Q: The target is an HTH merR-type domain-containing protein from Latilactobacillus.

Target sequence: MDRLIFGISELCKMAGVTPRQLRYWEQKGYIKARASEGNKAREYDANAMIKAVLIKHFLDEGYTLNVAVQKIQRYMANMKIIRSIIREHFVGIEEIDGELAVNLGYFDEAKRQILYVIVKDGRSSFKLVDASIGNN

Starting minibinder: DDILRELANYGIKKEEERAKTPMDKYVAKVATLGTLLVAEDIKDLPPNMSEKTRKLFLELLKIIFEGFAKQLKEFLEKAKEEKAKQ

Predicted starting complex, target first:
Amino acid sequence: MDRLIFGISELCKMAGVTPRQLRYWEQKGYIKARASEGNKAREYDANAMIKAVLIKHFLDEGYTLNVAVQKIQRYMANMKIIRSIIREHFVGIEEIDGELAVNLGYFDEAKRQILYVIVKDGRSSFKLVDASIGNN
Amino acid sequence: DDILRELANYGIKKEEERAKTPMDKYVAKVATLGTLLVAEDIKDLPPNMSEKTRKLFLELLKIIFEGFAKQLKEFLEKAKEEKAKQ
Repeated sequence: MDRLIFGISELCKMAGVTPRQLRYWEQKGYIKARASEGNKAREYDANAMIKAVLIKHFLDEGYTLNVAVQKIQRYMANMKIIRSIIREHFVGIEEIDGELAVNLGYFDEAKRQILYVIVKDGRSSFKLVDASIGNN
Repeated sequence: DDILRELANYGIKKEEERAKTPMDKYVAKVATLGTLLVAEDIKDLPPNMSEKTRKLFLELLKIIFEGFAKQLKEFLEKAKEEKAKQ
């Protein structure tokens, strides 16, 4: 499993928080460590790191902890949805007419067309391509 | 691994470029982490990792980074504006 994993020291250093703050946030349920296996040291994934960085930012801006977490939870939920959409639909990367083309799979259940996102000059557009022409 | 390492280095470079604006530095850090998560989600999906495909994949990941950075910055700026109105 190729996950980004951080120990307590790494998380605290990168997020600019103390171990006492991290422990308190875990107690409140705002940050979650990965499942502990016996006597292994606590570990955190990239989602925990992102949340810790953002909590620290909002606290430094004068928000209360509760309000900071509430705002961050909505942002984290949106990021999770975006990642889920990418993971579900992403097929691969191709080149169409010299341009970067992100293959997002069949557009419809009839499998007649493939949906691409064509990327050029920092802009993107959708393109539907008949699957029957390249049907295998 | 080479792709993830190159993306991490790209993110560090963006943090350094933005070091004089604390918001932009944290935005770059979070966008880097978010993009690395996406890269982990899809890194095994390209059917052939030729040098050309690898370059296209890295270019896509950099575009995703900029998208995450833009959205997070807008989120943080809106939150700051709402507080200033109170």

A: All the structures and binding outcomes here are predictions, with no laboratory measurements behind them.

Q: What does F75L/K83R do to the starting binder?

A: It is far inferior by the score, so the start remains the parent. In binder helix 3, Phe75 lies against target Phe58, Lys71 and Tyr75, whereas the smaller leucine reaches only Phe58. Arg83 meets target Tyr63, as the lysine does. Losing the broad aromatic face is the likelier cost, though the pair doesn't isolate it.

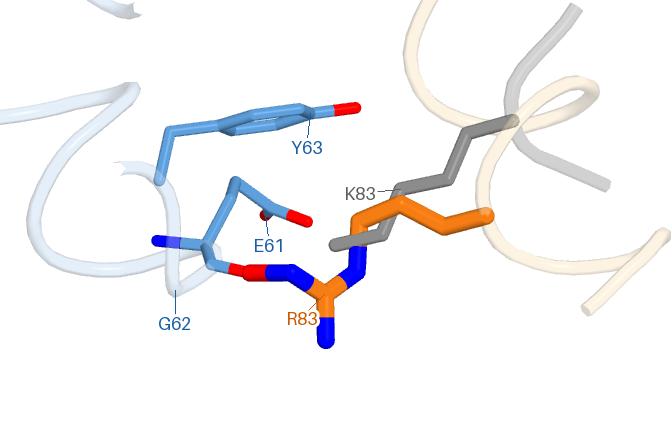
K83R, with the old side chain in gray, the new one in orange, and target Glu61, Gly62 and Tyr63 in blue. Throughout, dashed lines are the polar contacts of just the one model drawn; some don't hold up in repeat predictions, and the text doesn't count them.

Q: What about P46M/F57L?

A: This variant is computed to be favorable and becomes the parent. Pro46, in a binder loop, has no steady partner, while methionine reaches target Phe90 and Gly92. In helix 3, Leu57 keeps the phenylalanine's contact with target Ile93. A flexible, nonpolar side chain covering more of the target plausibly helps, but either mutation could contribute.

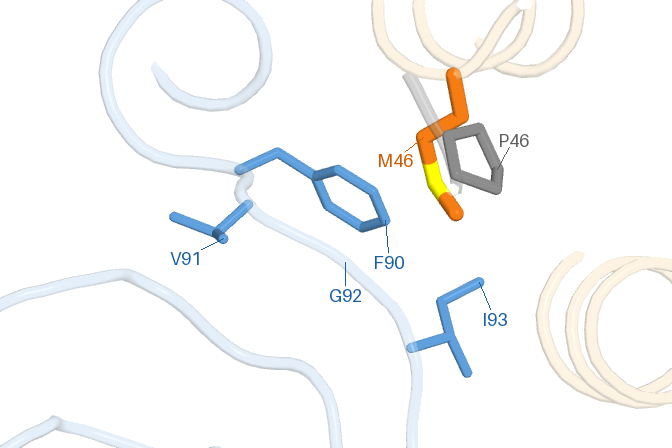
P46M near target Phe90, Gly92 and Ile93, with the old binder laid onto the new pose.

Q: How does V30W/L33G fare?

A: By the score, it is far inferior to the parent. In binder helix 2, tryptophan keeps Val30's contact with target Leu54 and adds Ile50, Tyr75 and Met79. Glycine, however, only grazes target Met49 and Ile50, which Leu33 rests against. Stripping away that packing, loosening the helix with glycine or forcing in a bulky ring could each be responsible.

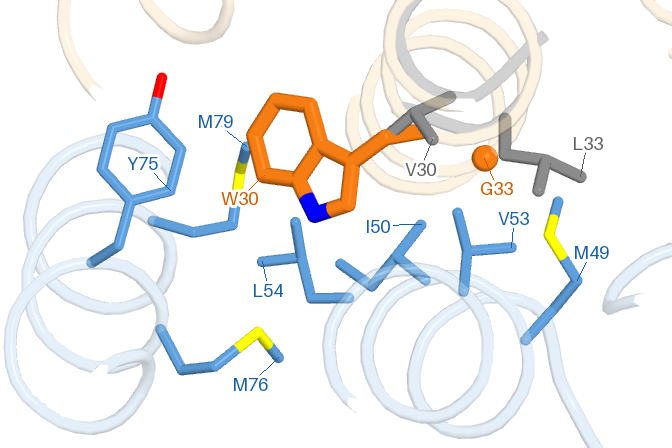
V30W/L33G among target Met49, Ile50, Leu54, Tyr75 and Met79.

Q: And L33F/D44A?

A: The score is about level, and the parent stays. Phe33 retains target Met49 and Ile50 and extends to Phe6, Met14 and Ala46, so this nonpolar patch seems to have room for a ring. Further along helix 2, alanine gives up Asp44's salt bridge to target Arg3. A gain and a loss may cancel, or both may matter little.

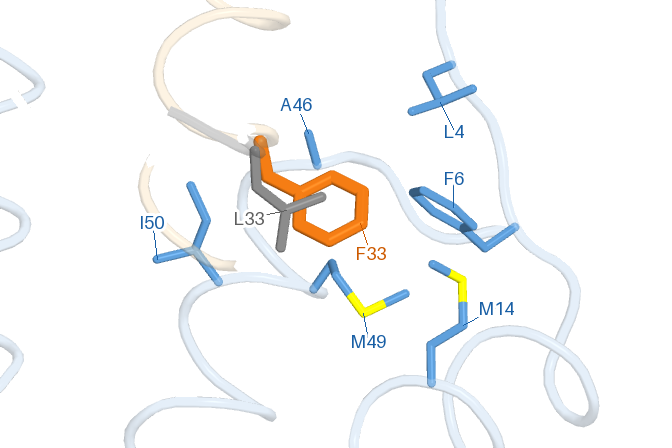
L33F beside target Phe6, Met14, Ala46, Met49 and Ile50.

Q: What happens with V38W/K83N?

A: It is computed to be strongly unfavorable. Val38 in helix 2 touches target Ile86, and tryptophan spreads onto Ile82 and Arg83 as well. Asn83 stays against target Tyr63 but lacks the longer lysine's hydrogen bond to the backbone of target Glu61. Crowding by the ring or the missing bond may outweigh the added surface.

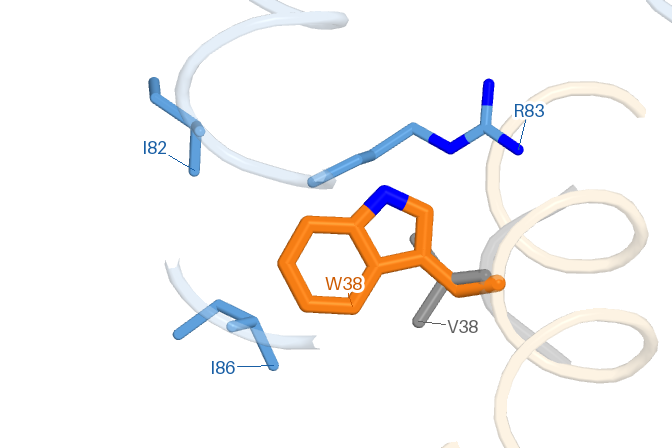
V38W with target Ile82, Arg83 and Ile86.

Q: How does G34Q/L72P compare?

A: The pair is inferior by the score and is not kept. Gly34 in helix 2 scarcely reaches target Ile50 and Met79, while glutamine settles against both. Pro72 still touches target Tyr75, as Leu72 does. The contacts show no obvious loss, but proline lacks the backbone NH that a helix needs for hydrogen bonding and may distort helix 3.

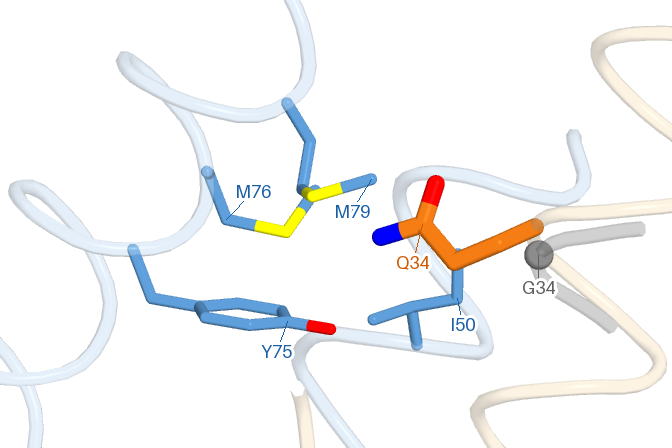
G34Q near target Ile50, Tyr75, Met76 and Met79.

Q: What is the result for L4D/E59V?

A: It is far inferior by the score. Binder Leu4, in helix 1, lies along target Met1, Asp2 and Arg3, and binder Glu59, in helix 3, leans on target Leu100. Neither replacement holds a steady contact, and the binder shifts on the target. Aspartate is charged where leucine is oily, and valine is shorter and less suited to helices than glutamate, so either could unsettle the fit.

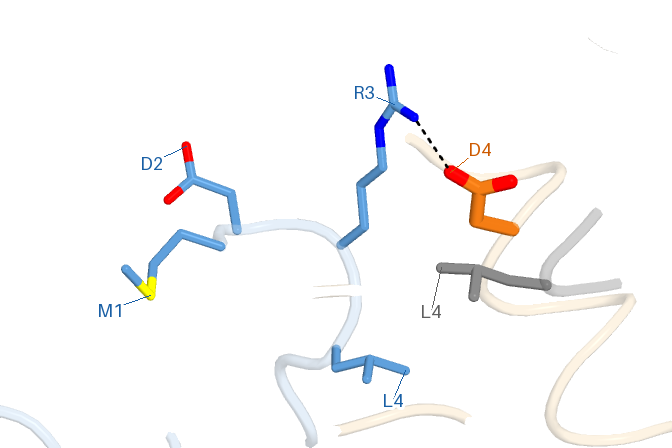
L4D beside target Met1, Asp2, Arg3 and Leu4.

Q: And K52I/L56F?

A: The score hardly moves, so neither is carried forward. Isoleucine removes Lys52's salt bridge to target Glu95. Also in helix 3, Leu56 touches target Ile93 and Glu94, whereas phenylalanine covers Ile93, Leu100, Ala101, Val102 and Val119. Meanwhile, binder Leu60 loses target Ile93, Leu100 and Val102, suggesting that the ring largely takes over its neighbor's surface.

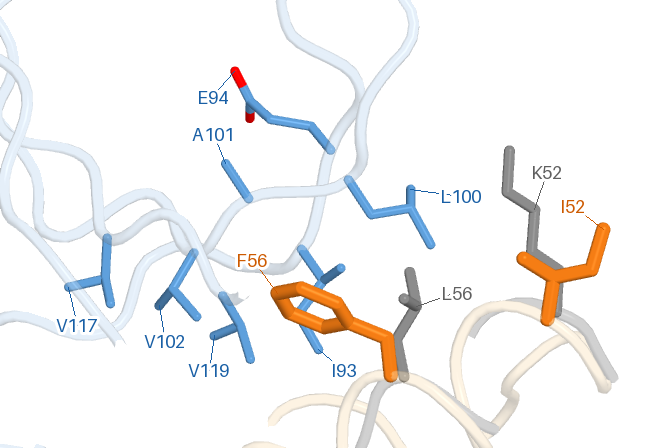
K52I/L56F with target Ile93, Glu94, Leu100, Val102 and Val119.

Q: What does D44Y do alone?

A: This mutation is computed to be highly unfavorable. It trades the salt bridge to target Arg3 for contact with target Met1, and binder Lys43 loses its hydrogen bond to that methionine's backbone. The variant containing D44A loses the same bridge yet stays level, so trouble accommodating the ring near the target's N-terminus may matter more than the charge.

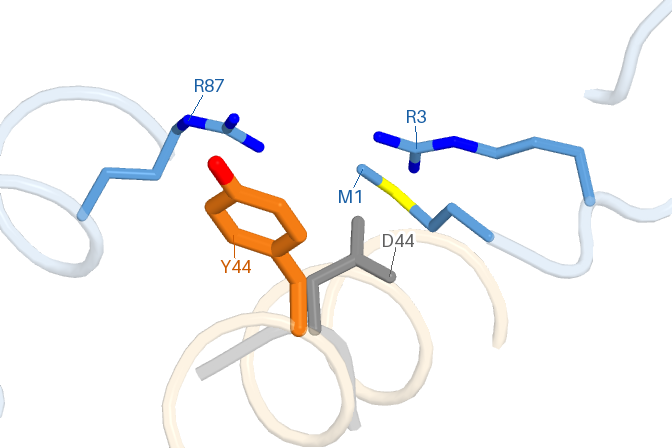
D44Y near target Met1, Arg3 and Arg87.

Q: How about D41E?

A: It is inferior by the score. Either acid at this helix 2 position forms salt bridges with target Arg83 and Arg87 and rests against Arg87. Glutamate is one methylene longer, but the contacts don't explain the difference.

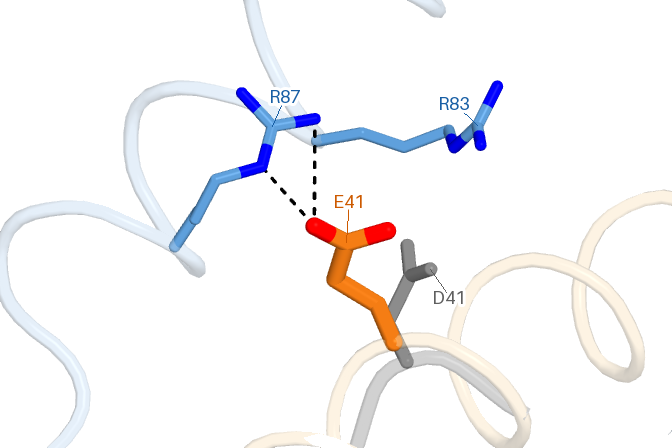
D41E facing target Arg83 and Arg87.

Q: Where does Y26V/I63L land?

A: It is superior by the score and is the new parent. In helix 2, Val26 keeps the tyrosine's contacts with target Val53 and His57. In helix 3, Leu63 sits against target Val119, which isoleucine only brushes. Binder Met23 also gains target His57, and binder Val30 gains target Ile50 and Tyr75. Less bulk at 26 and different branching at 63 may let the helices seat more closely, though their shares can't be separated.

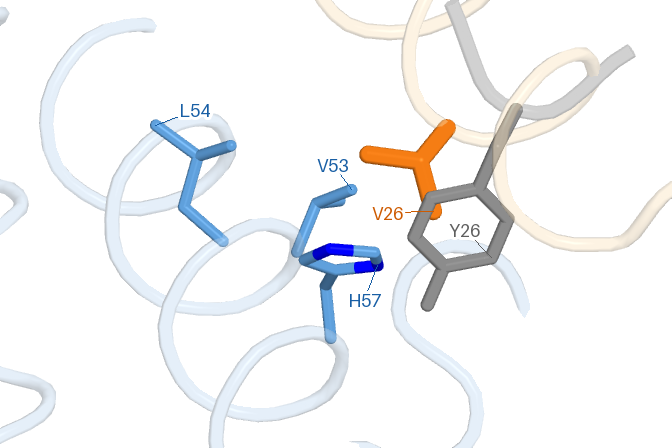
Y26V beside target Val53, Leu54 and His57.

Q: What about G34Q by itself?

A: It is computed to be favorable and joins the parent. Glutamine fills space that glycine leaves beside target Ile50 and Met79, and its amide hydrogen-bonds to target Tyr75. Both features seem suited to a mostly nonpolar site with a hydroxyl in reach. This also points to proline as the liability in G34Q/L72P, although the parents differ.

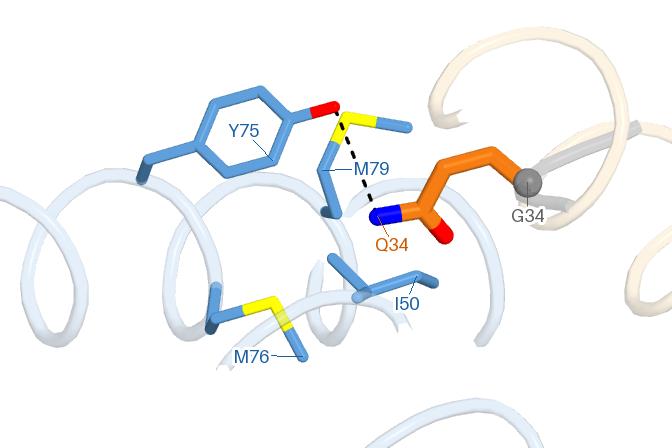
G34Q among target Ile50, Tyr75, Met76 and Met79.

Q: What does A79V do?

A: It is computed to be roughly neutral and is not retained. Late in helix 3, valine preserves Ala79's backbone hydrogen bond to target Tyr63 and adds packing against target Phe58, Tyr63 and Lys71. Binder Phe75 loses target Phe58, however, so one contact may simply replace another.

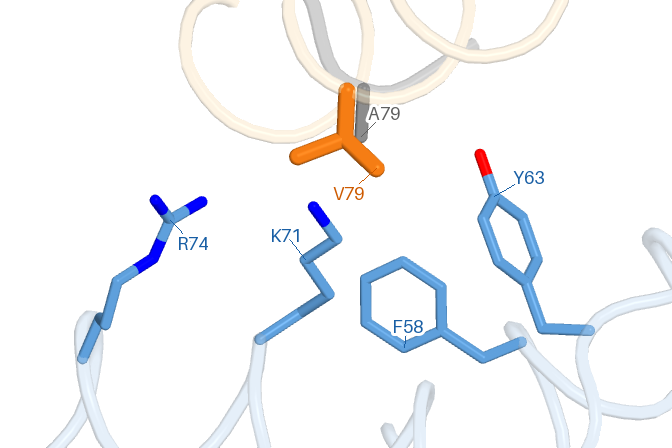
A79V with target Phe58, Tyr63, Lys71 and Arg74.

Q: And Q34Y?

A: The score is much the same, so Gln34 stays. Tyrosine lies against target Ile50, Tyr75 and Met79 without the glutamine's hydrogen bond. Filling this space may matter more than that particular bond, or the ring's packing may compensate for it.

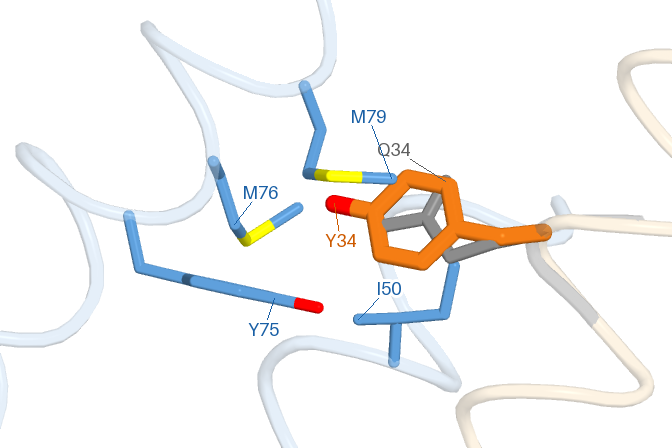
Q34Y beside target Ile50, Tyr75, Met76 and Met79.

Q: How does M23R/D41G come out?

A: About even with the parent, which stands. Early in helix 2, arginine only skims target His57, where Met23 makes firmer contact. Glycine forfeits Asp41's salt bridges to target Arg83 and Arg87. Binder Gln34 now hydrogen-bonds to that Arg83 and binder Val38 touches it, which may compensate. The bridges appear dispensable in this setting.

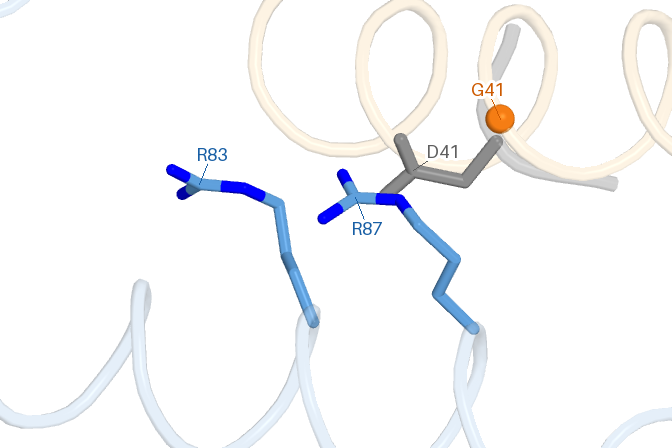
D41G near target Arg83 and Arg87.

Q: What comes of L37I/A79V?

A: There is no clear change in the score, and the parent is kept. In helix 2, isoleucine holds Leu37's contacts with target Ala46 and Arg83 but misses target Leu4. Val79 again nestles against target Phe58, Tyr63 and Lys71. Since A79V alone is neutral, L37I probably has little effect too.

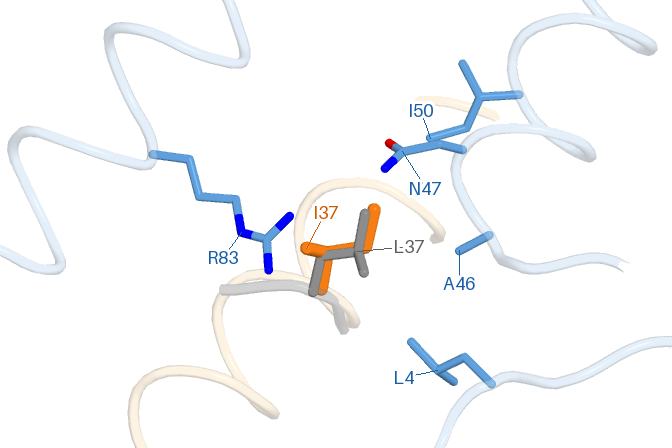
L37I among target Leu4, Ala46, Asn47, Ile50 and Arg83.

Q: And E40D/D41E?

A: The pair is computed to be about neutral and is not adopted. Glu40 in helix 2 touches target Leu4, while aspartate instead forms a salt bridge with target Arg3. Glu41 keeps the bridge to target Arg87 but loses Arg83, which binder Gln34 and Val38 pick up. These new contacts may offset the cost of D41E seen on an earlier parent.

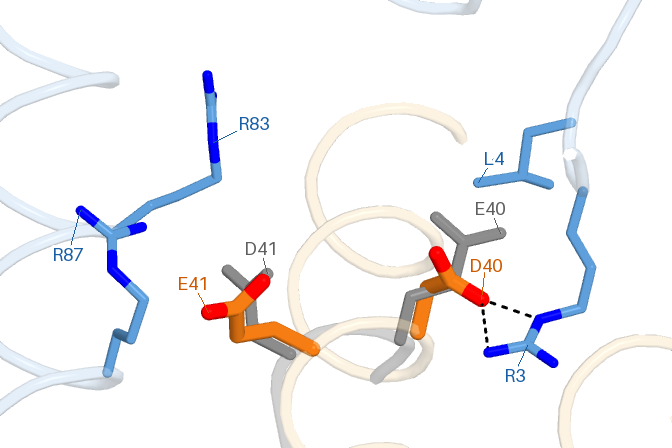
E40D/D41E with target Arg3, Leu4, Arg83 and Arg87.

Q: Which design ranks highest overall?

A: The one carrying Y26V/G34Q/P46M/F57L/I63L. It is far superior to the start by the score, and its interface is predicted with confidence.

Its sequence: DDILRELANYGIKKEEERAKTPMDKVVAKVATLQTLLVAEDIKDLMPNMSEKTRKLLLELLKLIFEGFAKQLKEFLEKAKEEKAKQ

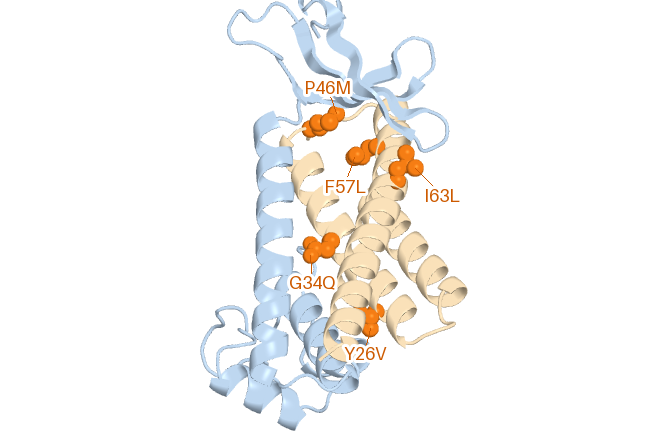
The whole complex, with the target in pale blue, the binder in pale orange and the side chains that differ from the start as orange spheres.

Q: What does this target want from a binder?

A: The predictions favor a long, mostly nonpolar face built from two helices. On binder helix 2, Val26, Val30 and Leu33 cover the target helix from Met49 to His57, while binder Leu37, Val38 and Ile42 follow target Arg83, Ile86 and Phe90. Position 34 does better with a side chain that reaches target Ile50, Tyr75 and Met79, either glutamine or tyrosine.

Binder Met46 and the leucines at 56, 57 and 60 bring flexible, oily side chains to target Phe90 and the neighboring strands. On helix 3, Leu72, Phe75 and Leu76 cover the patch around target Phe58 and Tyr75, with binder Lys83 beside target Tyr63. The choices at 26, 46, 57 and 63 are supported only as parts of pairs. Salt bridges are less consistent guides, since several variants lose one and remain level.

The predictions disfavor tyrosine at binder position 44 and, as a lone change, glutamate at 41. Paired mutations also cast suspicion on proline at 72, glycine at 33, tryptophan at 30 or 38, and giving up Leu4, Glu59, Phe75 or Lys83. Filling open space while preserving the helices appears more useful than adding bulk where the binder already makes contact.